Engineer: The target is a bacterial thioesterase: MARIKLELPANFPFSTELRVRITDVNYGGHMGNDALLGLLHEARVQFLAHYGLSELDIGGVGIIMADSVIVYKSEAFPAETLVIAVAVADFNRCGCDFIYRVTEKTSDREVARAKTGIVFFNYQQRAIQNVPPTFLDLFPPDVVPA

The starting minibinder is: GVEVDVFRDEEDNTVVVIFRADDEGARAKRDLSNEIQAEMQRQPGITLVFIMADRRRTLEELEAAFARRGLEMRLEN

Predicted structure:
């Protein structure tokens, strides 16, 4: 037996709108898993850019994806516009989670919830790094960092 | 390579699929995840959960790590 529940934060500081393209659709006629991961990636990049950051440069270091969880609530179809809300949470010494809520714009139907685990990484040294202080200043953790 | 583990929660009608892959298994993971998603989402009333991680992670490590990261997670095999 497996039990997985992904709790969302009360507030999301950022959201963006991304359209489901025909090239995002799997053979079942709806958005595929790899396409959703791609849209989440785009939303993450836009979120970071909103704060003047990039995946390659947050306080002098980059990030790498360690894992992901997607909870599918409903299907998304071509020509629909998805609202993707993004937040940061669950800090530890070297990383945090990005949390996403995906809804369809017209109906407000929940399409998915997701969490991607990231680790801060120095690409030149090929080494894991602590969460940069500048990032913590922008997104103060609710709990004591690990 | 890619490893796939499937778990079911009969109480919530939830299917949890865990993909653990390395770089060589990335395409197979992509193809399998898309195929499984299409099949499972065709069946109404099923909640589908995908978890993706590095091939070297054990199921026990994932359970512990996600529990520490605010996920309510328990796996039984």

All structures and changes in binding here are computed, not measured.

What happens with R to F at binder position 8 and S to E at 33?

Analyst: This mutant is predicted to diminish binding. Position 8, on the first strand, hardly meets the target either way, and E33, in the first helix, keeps serine's hydrogen bond to target N33. Farther off, binder R69 loses its links to target D67 and K115, which may contribute. The starting design remains the reference.

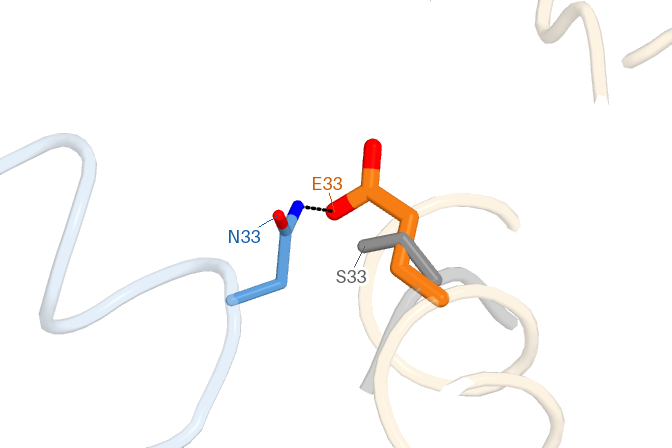
S to E at position 33 near target N33, with the old side chain gray, the new one orange and target residues blue. Dashes in these pictures mark polar contacts in a single prediction; some don't hold up in repeat predictions, and the text doesn't count them.

Engineer: What about Q to L at position 41 with L to V at 71?

Analyst: The pair is predicted to boost binding and becomes the reference. L41, in the first helix, gives up target H30 but stays against Y72 and E75, and a nonpolar side chain may suit that tyrosine ring. On the fourth strand, V71 trades target L6 for K115. Either replacement could be responsible.

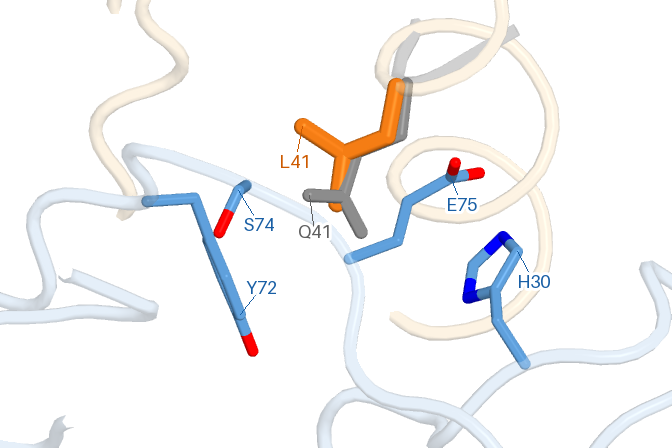
Q to L at position 41, with target H30, Y72, S74 and E75.

Engineer: And D to R at position 9 with R to W at 42?

Analyst: Predicted binding is greatly diminished, so neither stays. D9, on the first strand, forms a salt bridge with target R3, whereas arginine puts positive charge beside positive charge. That is a plausible cause, though W42 may contribute despite only grazing the target from the first helix. Binder L41 also loses target Y72.

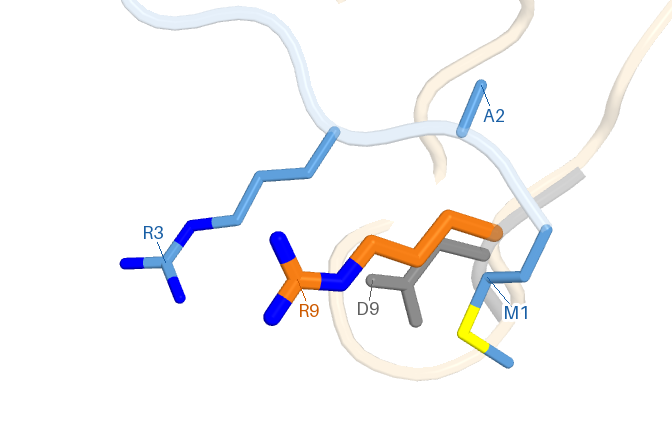
D to R at position 9, with target M1, A2 and R3.

Engineer: How does F to L at position 50 fare alone?

Analyst: It is predicted to diminish binding sharply and is set aside. On the third strand, both residues pair with the backbone of target I70 and touch N33 and Y72, so the contacts don't explain the drop. The smaller leucine may leave space unfilled in this setting.

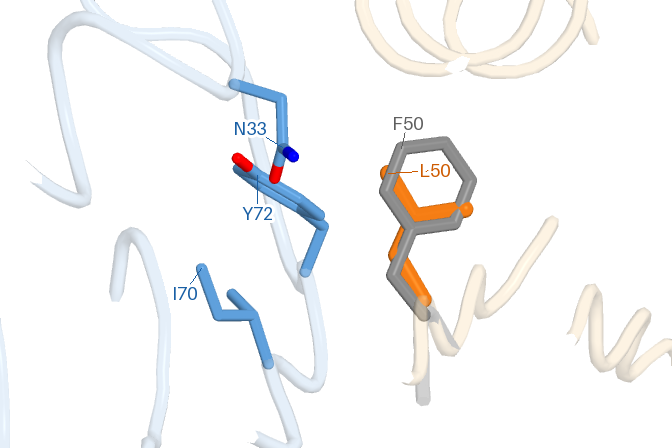
F to L at position 50, with target N33, I70 and Y72.

Engineer: Suppose we make L to Y at position 48 and M to Y at 52.

Analyst: The prediction is much diminished binding, and the reference stands. Both third-strand positions keep their backbone pairing, and Y52 adds a hydrogen bond to target N33 and contact with L37 and S68. However, Y48 lacks leucine's packing against target Y72, and binder L41 loses that ring too, perhaps outweighing the gains.

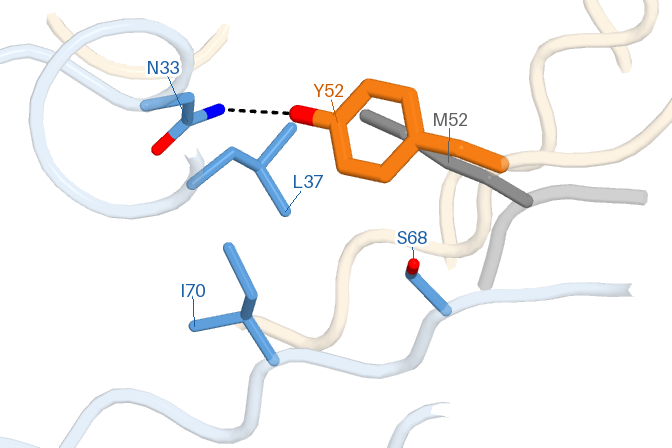
M to Y at position 52, with target N33, L37, S68 and I70.

Engineer: What does M to L at position 52 do by itself?

Analyst: It diminishes predicted binding, so methionine stays. Both make the same backbone hydrogen bond to target S68, and the contacts offer no clear reason. Leucine's branched shape may fit less well here.

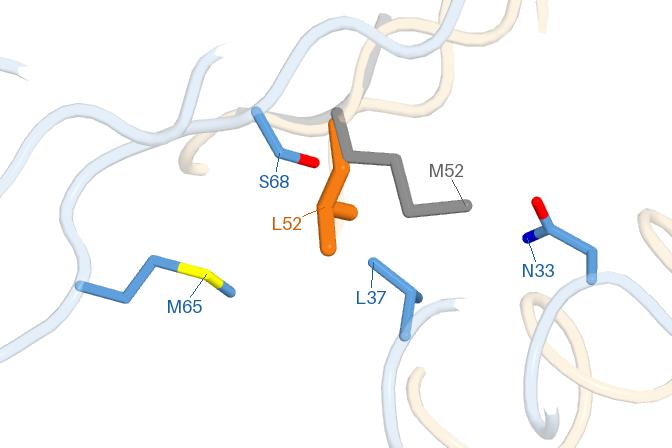
M to L at position 52, with target N33, L37, M65 and S68.

Engineer: Take Q to W at position 37 with E to D at 72.

Analyst: Together they are predicted to diminish binding greatly, and both are dropped. In the first helix, Q37 donates a hydrogen bond to the backbone of target M31. Tryptophan spreads over target H30 through N33 but loses that bond. On the fourth strand, D72 no longer pairs with target K5, possibly because aspartate favors strands less than glutamate does. Either loss could matter.

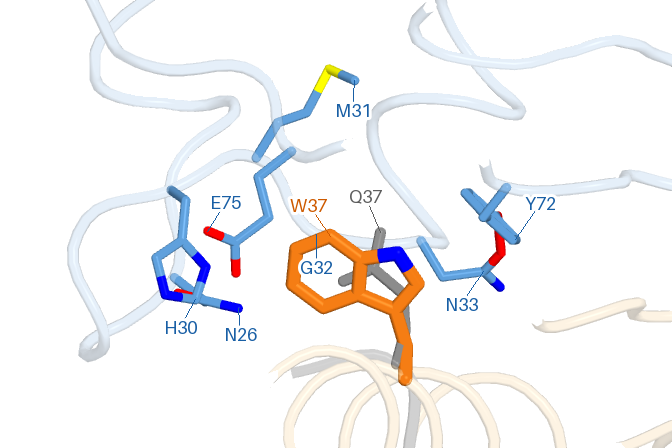
Q to W at position 37, with target N26, H30 through N33, Y72 and E75.

Engineer: How about L to M at position 48 and R to L at 69?

Analyst: Binding is expected to diminish substantially, leaving the reference unchanged. M48 retains leucine's contacts, although binder Q37 and L41 lose target Y72. R69, in the second helix, forms salt bridges with target D67 and D97. Leucine still touches target D90 and K115 but cannot balance those negative charges, a likely cost.

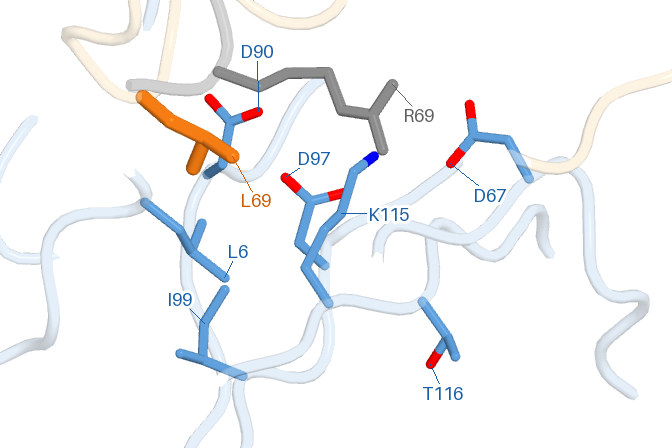
R to L at position 69, with nearby target residues including D67, D90, D97 and K115.

Engineer: And R to Y at position 69 with L to W at 75?

Analyst: This mutant is also predicted to diminish binding greatly and is not kept. Y69 hydrogen-bonds to target D97, but being neutral it forms no salt bridges. W75 makes no lasting target contact, and its fourth-strand neighbors E72 and R74 lose their pairing with target K5 and R3. Lost charge and lost pairing are both plausible causes.

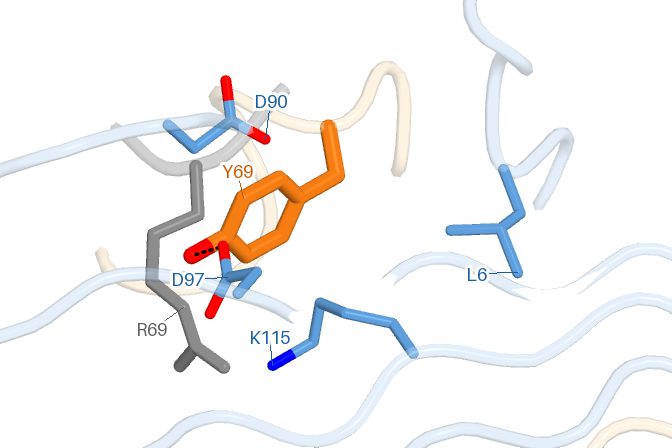
R to Y at position 69, with the old binder laid onto the new pose and target L6, D90, D97 and K115 shown.

Engineer: What comes of Q to P at position 37 with L to Y at 48?

Analyst: Heavily diminished binding is the prediction, so the reference holds. Proline, which tends to disrupt helices, loses the hydrogen bond to target M31 and only brushes N33. Y48 keeps its backbone bond to target Y72, but positions 37, 41 and 48 all stop packing against that residue.

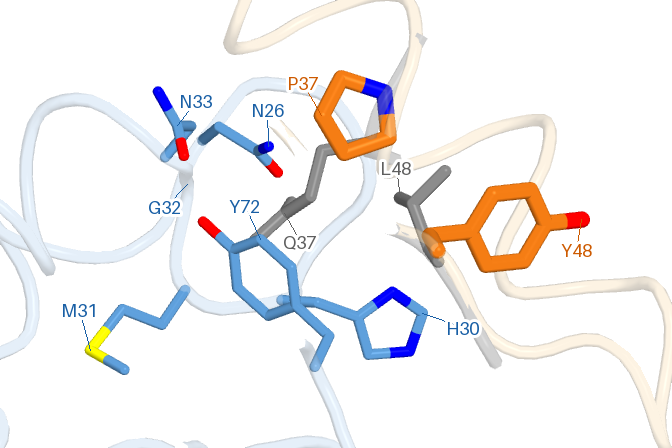
Q to P at position 37 and L to Y at 48, with target N26, H30 through N33 and Y72.

Engineer: What about R to M at position 57?

Analyst: Predicted binding is essentially unchanged, and arginine stays. This loop residue loses its salt bridge with target D67, and methionine finds no stable partner. The bridge seems dispensable, perhaps because binder R69 also pairs with D67.

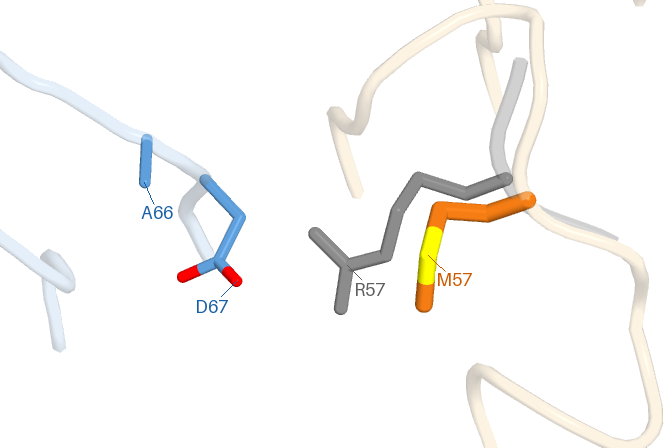
R to M at position 57, with target A66 and D67.

Engineer: Consider Q to Y at position 37 with L to Y at 48.

Analyst: They are predicted to diminish binding and are left behind. Y37 preserves the hydrogen bond to target M31 and contact with G32, N33 and Y72, which may be why this fares better than the proline version. As in the other Y48 mutants, binder positions 41 and 48 lose their packing against target Y72.

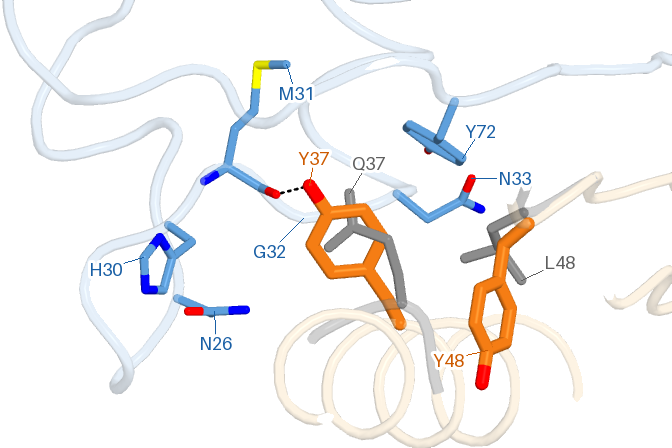
Q to Y at position 37 and L to Y at 48, with target N26, H30 through N33 and Y72.

Engineer: What if F to L at position 50 comes with M to F at 52?

Analyst: That combination is predicted to boost binding and becomes the reference. Backbone pairing with target I70 and S68 persists, and L50 touches Y72 but no longer N33. Since L50 alone fares badly, F52 makes the difference in this setting, yet it adds no target contact. These side chains share a face of the strand, so the new ring may fill space that the old one vacates.

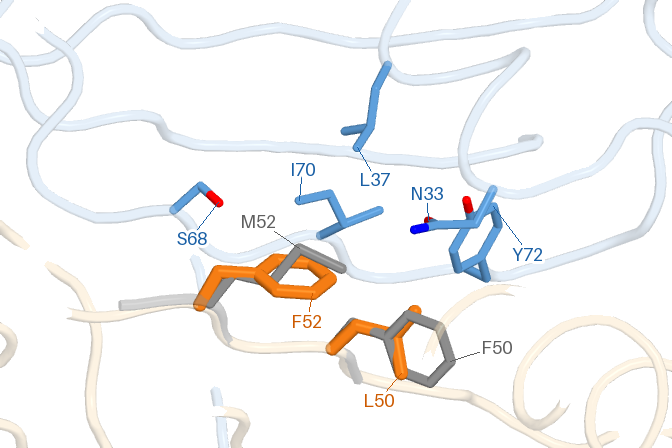
F to L at position 50 and M to F at 52, with target N33, L37, S68, I70 and Y72.

Engineer: And A to D at position 65?

Analyst: It boosts predicted binding, making this mutant the reference. Alanine, in the second helix, has no lasting target contact, while aspartate sits near the like charge of target D67, which would normally be unfavorable. Binder A38 gains a hydrogen bond with target H30, but that is distant, and the contacts leave the gain unexplained.

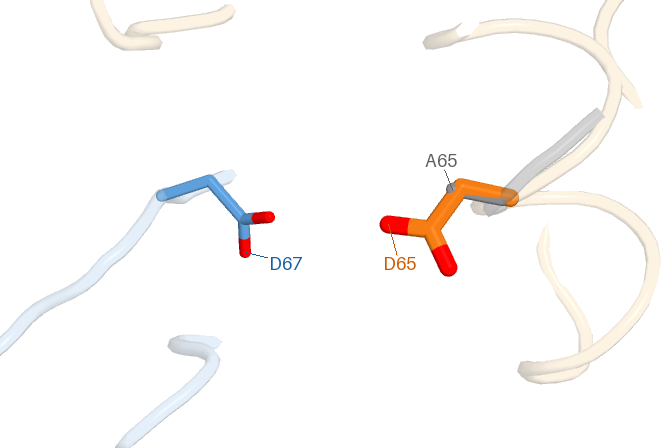
A to D at position 65, with target D67.

Engineer: How do D to Y at position 9 and G to Y at 70 fare?

Analyst: The mutant is predicted to diminish binding and is not carried forward. Y9 hydrogen-bonds to the backbone of target M1 but gives up the salt bridge with R3. In the loop, Y70 reaches target I4, V69 and K115 while losing glycine's backbone bond to E7. Binder F7 and V16 also lose target A2, suggesting that the target's N-terminal strand is displaced.

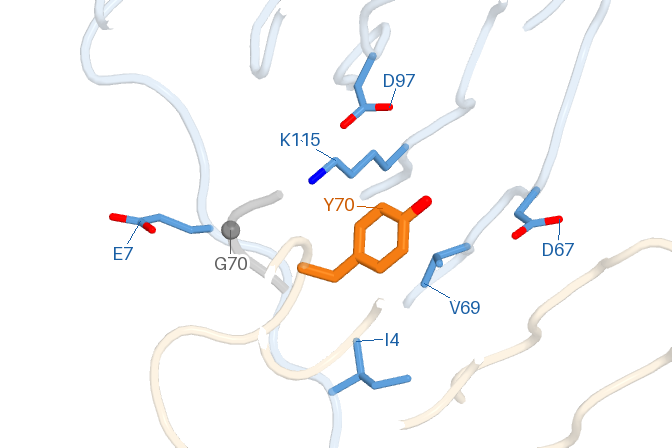
G to Y at position 70, with target I4, E7, D67, V69, D97 and K115.

Engineer: What about L to M at position 50 with E to W at 72?

Analyst: Binding is modelled to diminish, so neither is kept. M50 retains leucine's contacts, and W72 keeps the pairing with target K5 while adding contact with R3. Elsewhere, binder A38, L41 and T47 lose target H30, S74 and K73, respectively. That may matter, but it cannot be pinned on either replacement.

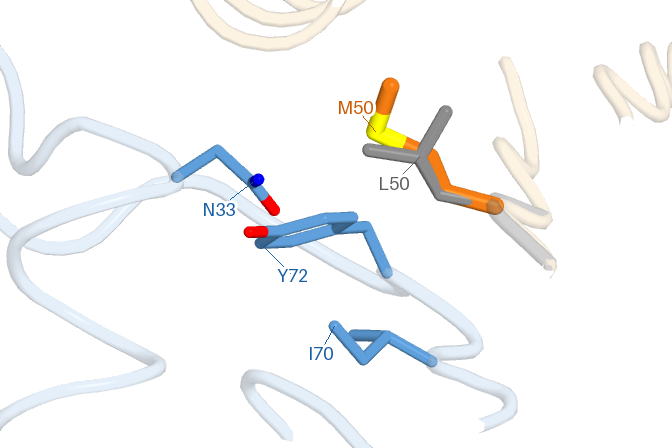
L to M at position 50, with target N33, I70 and Y72.

Engineer: Which design is best overall?

Analyst: The one carrying Q to L at position 41, F to L at 50, M to F at 52, A to D at 65 and L to V at 71. It is predicted to bind far better than the start, with a confidently modelled interface.

Its sequence is: GVEVDVFRDEEDNTVVVIFRADDEGARAKRDLSNEIQAEMLRQPGITLVLIFADRRRTLEELEADFARRGVEMRLEN

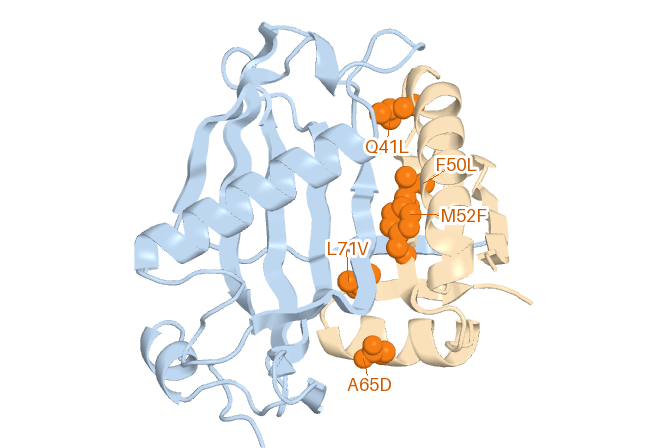
The final complex, with the target pale blue, the binder pale orange and side chains that differ from the start as orange spheres.

Engineer: So what does this target want from a binder?

Analyst: The predictions favor backbone pairing along two stretches: binder positions 48, 50 and 52 with target Y72, I70 and S68, and binder 70 through 76 with the target's N-terminal residues. They favor leucines at binder 41 and 48 against target Y72, and leucine at 50 when phenylalanine occupies 52. Glutamine at binder 37 reaches the backbone of target M31, aspartate at 9 complements target R3, and arginine at 69 complements target D67 and D97. Much of that evidence comes from paired replacements, so individual roles are inferred. Aspartate at binder 65 is favored for unclear reasons, while the charge at 57 appears optional.

The predictions argue against positive charge facing target R3, uncharged residues at binder 69, proline or tryptophan at 37, tyrosine at 48, leucine at 52, shrinking 50 on its own, and bulk that gains contact at the expense of backbone pairing.